Q: The target is a DUF5348 domain-containing protein from Turicibacter, with this sequence: MATHNMYVQIIFDEKTKKFNCYADLGEVLTTLNDGDVFTISQQDTTNVLGTIKYSEDCKPYGYYFVSNDGQLTIELNDGMYGFIERQREDEND

The starting design is a 66-residue minibinder: SRLEREMRAEIRAMIEELGLSKKERFAIVRRAVKAAQGSGPDAEYVFLMKSLEYLEEKRREIERRQ

Structure prediction before any mutation:
Amino acid sequence: MATHNMYVQIIFDEKTKKFNCYADLGEVLTTLNDGDVFTISQQDTTNVLGTIKYSEDCKPYGYYFVSNDGQLTIELNDGMYGFIERQREDEND
Amino acid sequence: SRLEREMRAEIRAMIEELGLSKKERFAIVRRAVKAAQGSGPDAEYVFLMKSLEYLEEKRREIERRQ
């Protein structure tokens, strides 16, 4: 089964209290949970692989990102960008 | 649905017509997502309607600056 990285923006969903990952035409591709792997895209095009974490003390929504080497911690907010790994749908043909 | 597929095609066409950057496209999507929250089972339709509304606003802004 083939996979690929998809560029997404994250937007907090007030109903579920979780961030959803949106494609560039607005499809929801997945929802982020504590422990999920995510590649965050920084302003200077640096991509950093890490993990999504939850803490009720984290502002504004309780989720943050920690890079695999622990050197980068980012509190998540609406409109941040990154990459998720997706399975190719047409592989089942 | 066929209507939703047609609305998505129209959105794509307007983005191309207006020459929007990736940042501008994502910003319109973000506004439309936030506007559609709380719409329940109609959320996707509301998202598509709001996307078209915000794209039309952008078209008018561009026209006013010329």

Where do they meet?

A: The binder's second helix lies against target strands bearing Tyr7, Gln9, Ile11, Tyr22 and Tyr81, with the target's acidic Asp24 and Asp78 in nearby loops. Every structure here is predicted, and every outcome is inferred from those structures rather than measured.

Q: The first step changes binder Arg30 to Tyr. What happens?

A: Arg30, on the second helix, hydrogen-bonds to target Gln9 and touches Ile11 and Asp78. The change is predicted to boost binding greatly, and this design becomes the current lead. Tyrosine gives up the hydrogen bond but rests against target Gln9, Ile11, Asp78 and Gly79. Its broad ring probably covers this patch better than a flexible chain does.

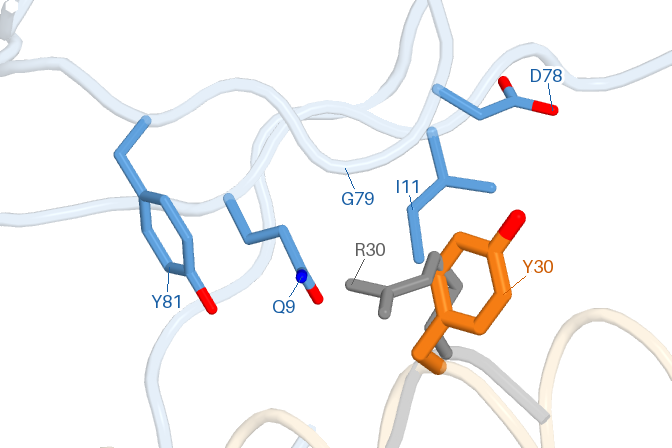
Arg30 to Tyr, with the old side chain in gray, the new one in orange, and target Gln9, Ile11, Asp78, Gly79 and Tyr81 in blue. Here and below, any dashes link polar atoms that lie close in one sampled model; the text counts only contacts that most of the models share.

Q: What about Ile15 to Val together with Lys22 to Arg?

A: Ile15, on the first helix, touches target Leu25, while Lys22, on the second, only grazes target Asp24. The calculation favors the pair, so both join the current lead. Val15 still meets Leu25, and Arg22 lies against target Tyr7 and forms a salt bridge with Asp24. That charge pairing may explain the gain, though neither change is tested alone.

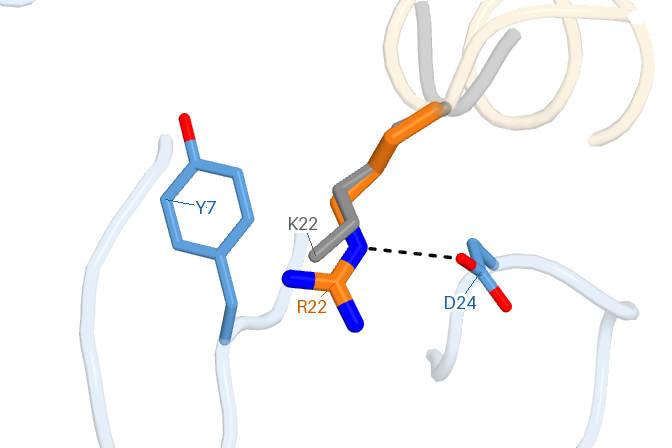
Lys22 to Arg, beside target Tyr7 and Asp24.

Q: And Phe47 to Tyr?

A: Phe47 reaches from the third helix to target Gly26. Predicted binding is about the same, and the current lead keeps phenylalanine. Tyrosine merely brushes target Leu25 and Gly26, so its hydroxyl seems to find nothing useful to do.

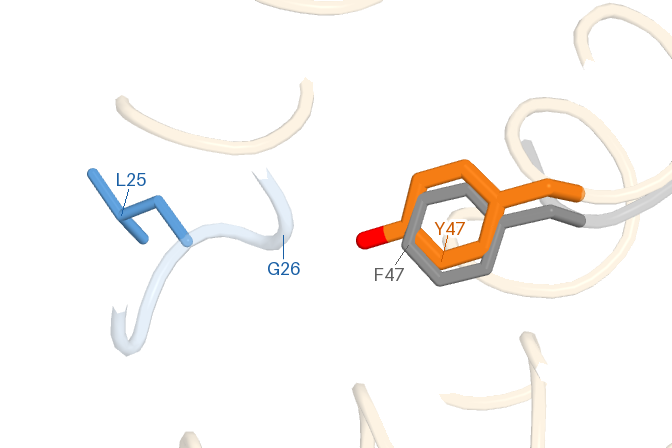
Phe47 to Tyr, near target Leu25 and Gly26.

Q: Suppose Phe26 goes to Leu and Phe47 to Val?

A: Phe26, on the second helix, nestles among target Tyr7, Val8, Gln9, Ala23, Asp24 and Tyr81, and Phe47 meets target Gly26. This step is expected to hurt badly and is dropped. Leu26 loses target Val8, Gln9 and Ala23, and Val47 hardly reaches Gly26. The smaller side chains probably leave gaps, but their effects cannot be separated.

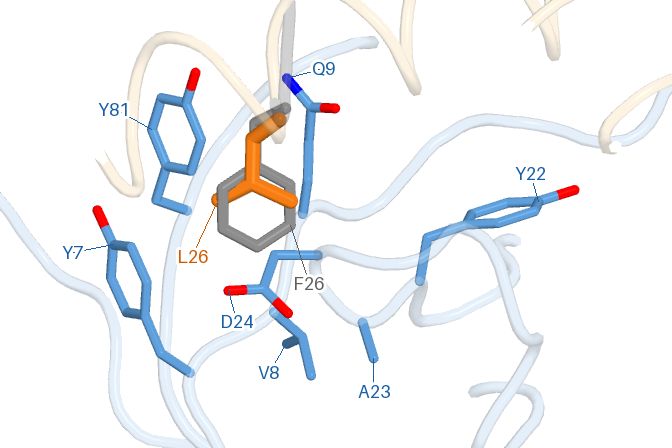
Phe26 to Leu, among target residues including Tyr7, Gln9, Asp24 and Tyr81.

Q: How do Tyr30 to Asp and Lys34 to Met fare together?

A: Tyr30 covers target Gln9, Ile11, Asp78 and Gly79, and Lys34, a helical turn along, forms a salt bridge with Asp78. The calculation strongly disfavors the pair. The binder settles differently, with Asp30 hydrogen-bonding to target Tyr81 and Met34 making no lasting contact. Losing the ring and a positive charge while adding an acid plausibly suits the area around Asp78 poorly.

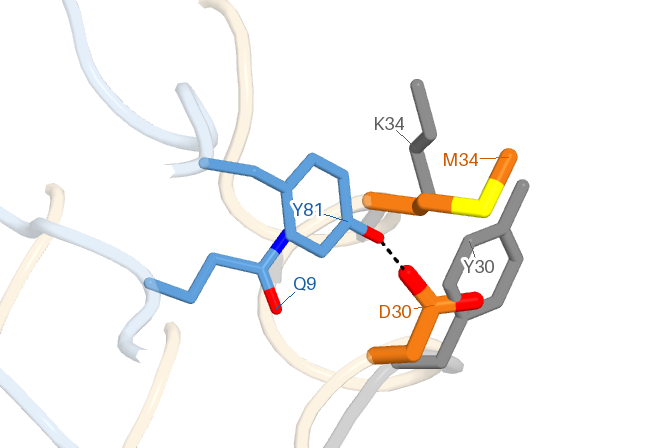
Tyr30 to Asp and Lys34 to Met, with the old binder laid onto the new pose, near target Gln9 and Tyr81.

Q: What does Tyr30 to Val do by itself?

A: It removes the ring spanning target Gln9, Ile11, Asp78 and Gly79, and is predicted to diminish binding sharply. The binder cannot be placed reliably, so there are no new contacts to read. Valine may be too short for this patch, and its branching near the backbone is generally unfavorable in a helix.

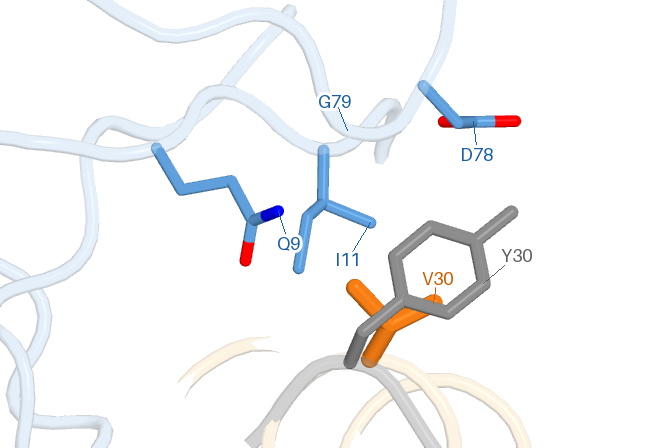
Tyr30 to Val, with target Gln9, Ile11, Asp78 and Gly79.

Q: And Phe26 to Thr?

A: Phe26 contacts target Tyr7 through Gln9, along with Ala23, Asp24 and Tyr81. Threonine is heavily disfavored by the calculation. It makes a backbone hydrogen bond with target Gln9 and a hydrogen bond to Tyr81, but of the former packing partners only Tyr81 remains. Binder Val15, Arg22 and Val29 also lose contacts. Polar bonds apparently cannot replace the ring's fit.

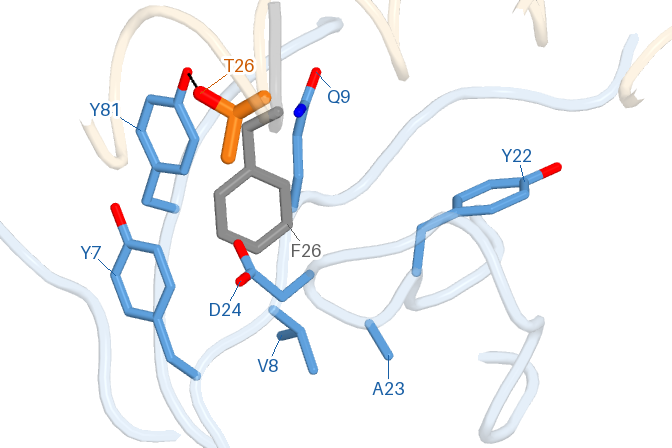
Phe26 to Thr, among target residues including Tyr7, Gln9 and Tyr81.

Q: What comes of Val33 to Phe with Lys34 to Trp?

A: Late in the second helix, Val33 sits against target Ile11 and Tyr22, and Lys34 pairs with target Asp78. The combination is expected to hurt severely, and no trustworthy arrangement of the complex emerges. Crowding by the large rings and loss of the salt bridge are both possible causes.

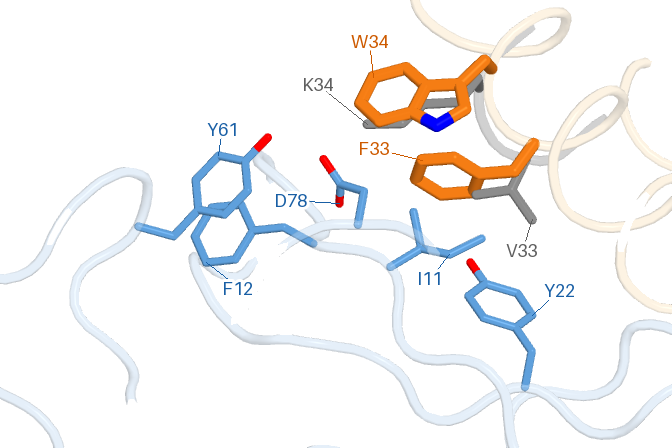
Val33 to Phe and Lys34 to Trp, with target Ile11, Phe12, Tyr22, Tyr61 and Asp78.

Q: How about Met14 to Arg?

A: Met14, on the first helix, has no lasting contact with the target. The change is expected to help, and it enters the current lead. Arg14 has no stable target partner either, and binder Arg22 loses its packing against target Asp24 while keeping the salt bridge. The contacts do not explain this gain.

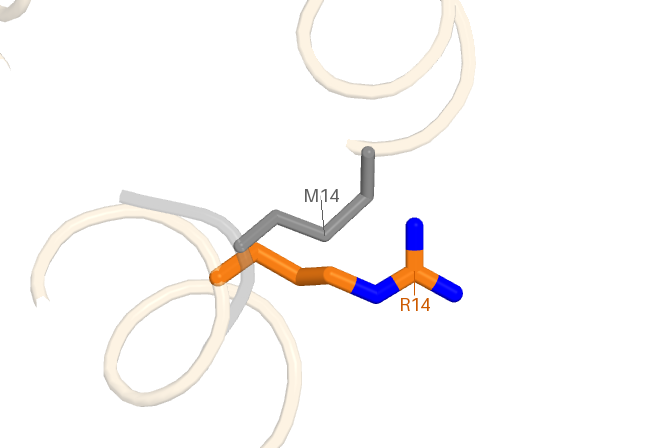
Met14 to Arg, with no target residue close enough to be drawn.

Q: What happens with Gln37 to Leu?

A: Gln37, in the loop after the second helix, hydrogen-bonds to the backbone of target Phe12. Leucine is predicted to diminish binding, so glutamine stays. Leu37 makes no persistent contact, and since its side chain cannot form hydrogen bonds, the missing bond is the likely cost.

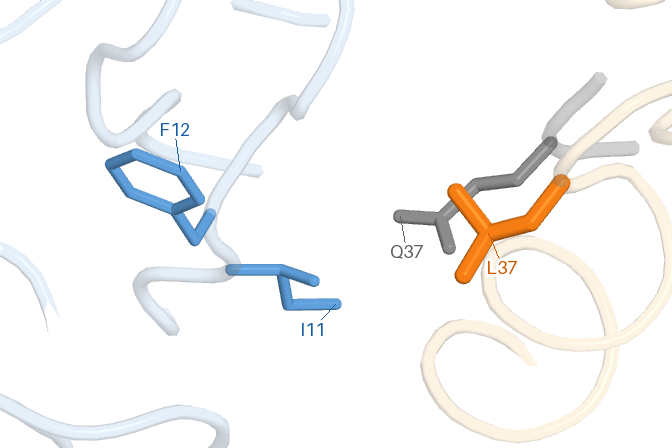
Gln37 to Leu, near target Ile11 and Phe12.

Q: And Phe26 to Ile combined with Val33 to Ala?

A: Phe26 occupies the patch around target Tyr7, Gln9 and Tyr81, while Val33 meets target Ile11 and Tyr22. The calculation disfavors this step by a wide margin. The binder shifts, leaving Ile26 just skimming target Ala23 and Asp24, and Ala33 against target Gln9. Shrinking both side chains may remove the shape that holds the helix in place.

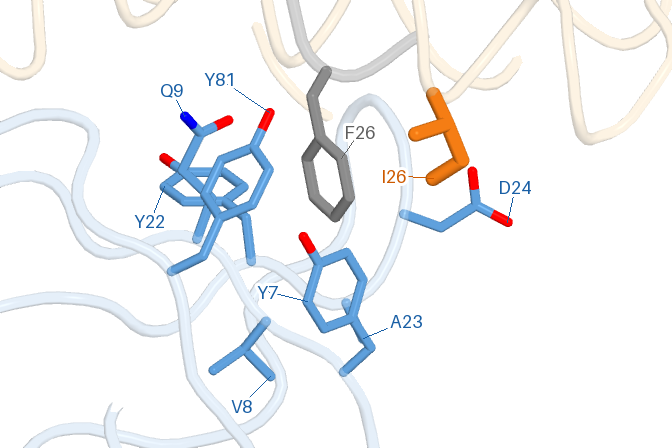
Phe26 to Ile, with target residues including Tyr7, Ala23, Asp24 and Tyr81.

Q: What about Val29 to Glu plus Tyr30 to Ile?

A: Val29, midway along the second helix, touches target Tyr22 and Gly26, and Tyr30 covers target Gln9, Ile11, Asp78 and Gly79. Together the changes are expected to hurt greatly, and the binder's placement becomes uncertain. Burying a charge could be costly, as could losing the ring, but this step cannot apportion the blame.

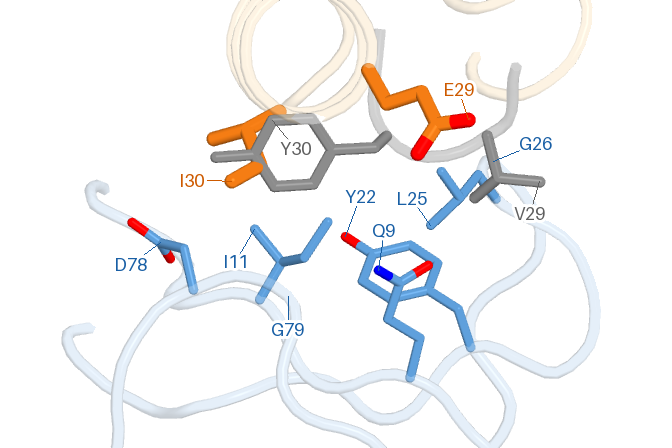
Val29 to Glu and Tyr30 to Ile, with target residues including Gln9, Ile11, Tyr22 and Gly26.

Q: How does Phe26 to Met compare with the current lead?

A: The phenylalanine touches target Tyr7, Val8, Gln9, Ala23, Asp24 and Tyr81. Replacing it is predicted to diminish binding steeply. Yet methionine reaches all the same residues and adds a backbone hydrogen bond with Gln9, although binder Val15 and Arg25 lose some packing. Its own contacts do not explain the drop; perhaps a flat, rigid ring fills this space as a flexible chain cannot.

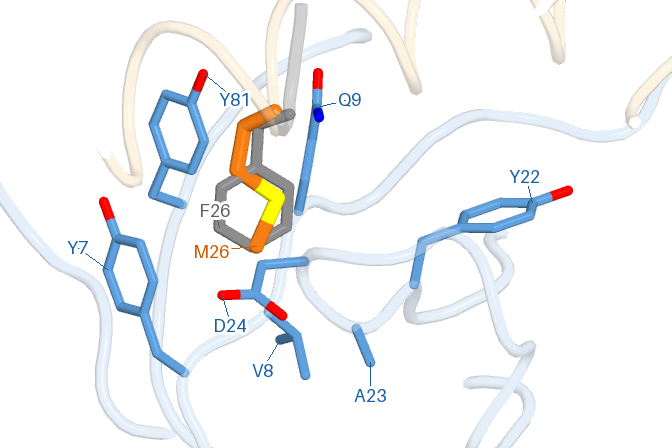
Phe26 to Met, among target residues including Val8, Gln9, Ala23 and Tyr81.

Q: And Val33 to Tyr?

A: Valine rests against target Ile11 and Tyr22. Tyrosine is strongly disfavored by the calculation, despite touching both of those residues. The contacts offer no clear cause, but the ring may be too bulky to let the helix sit comfortably.

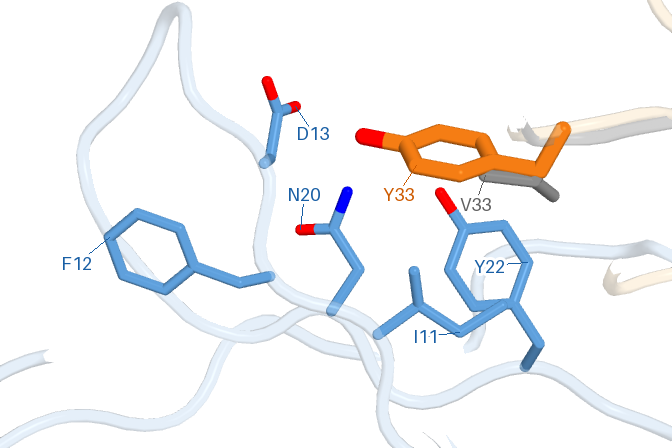
Val33 to Tyr, near target Ile11, Phe12, Asp13, Asn20 and Tyr22.

Q: What follows from Arg25 to Leu with Phe47 to Met?

A: Arg25, on the second helix, forms a salt bridge with target Asp24, and Phe47 touches target Gly26. Predicted binding is essentially unchanged, so the current lead stands. The new leucine lies against target Asp24 and Leu25, and Met47 keeps the Gly26 contact. Binder Arg8 picks up target Leu25 and Glu27, while binder Val15 and Val29 lose contacts. Gains and losses may simply cancel.

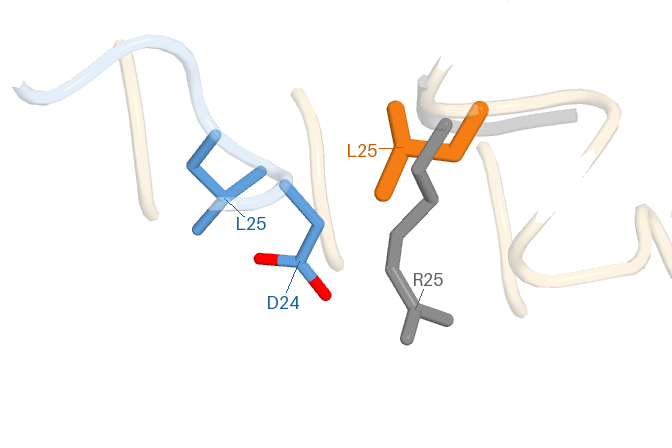
Binder Arg25 to Leu, beside target Asp24 and Leu25.

Q: What does Val15 to Phe do?

A: Val15 leans on target Leu25. The change is expected to hurt a great deal and is not kept. Phe15 still touches Leu25, but binder Val29 loses target Tyr22, while binder Arg8 and Lys23 gain contacts. That pattern suggests the larger side chain nudges the binder into a less favorable position.

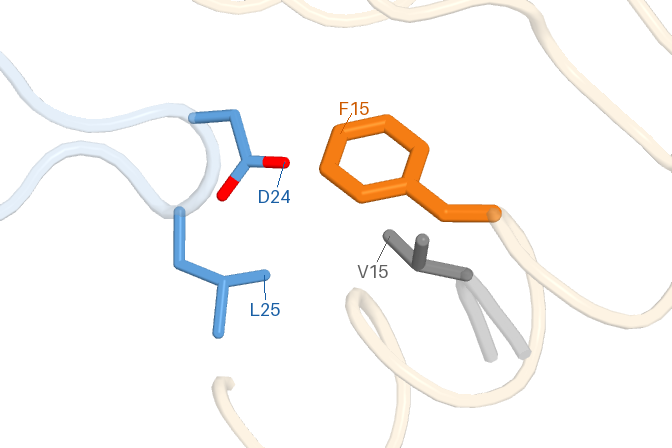
Val15 to Phe, near target Asp24 and Leu25.

Q: Which design comes out best overall?

A: The one carrying Met14 to Arg, Ile15 to Val, Lys22 to Arg and Arg30 to Tyr. The calculation favors it far above the start, and its interface is predicted with confidence.

Its sequence is: SRLEREMRAEIRARVEELGLSRKERFAIVYRAVKAAQGSGPDAEYVFLMKSLEYLEEKRREIERRQ

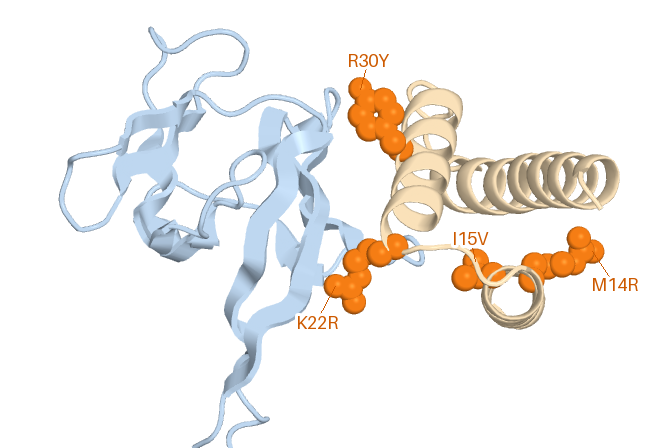
The whole final complex, with the target in pale blue, the binder in pale orange, and side chains that differ from the start as orange spheres.

Q: So what does this target want from a binder?

A: The predictions favor aromatic rings at the center of the second helix: Phe26 against target Tyr7, Gln9 and Tyr81, and Tyr30 across target Gln9, Ile11, Asp78 and Gly79. Around them, the favored design uses compact hydrophobic side chains, with Val29 and Val33 at target Tyr22 and Val15 at target Leu25.

At the edges, it pairs Arg22 and Arg25 with target Asp24, Lys34 with target Asp78, and Gln37 with the backbone of target Phe12. Of these, only Gln37 is tested alone. Arg14 is also favored, without a clear structural reason, while positions 25 and 47 tolerate some variation.

The predictions argue against non-aromatic replacements at 26 or 30, large rings at 15 or 33, and giving up the hydrogen bond at 37. Touching the same target residues is not enough in these models, where side-chain size and shape also appear to matter.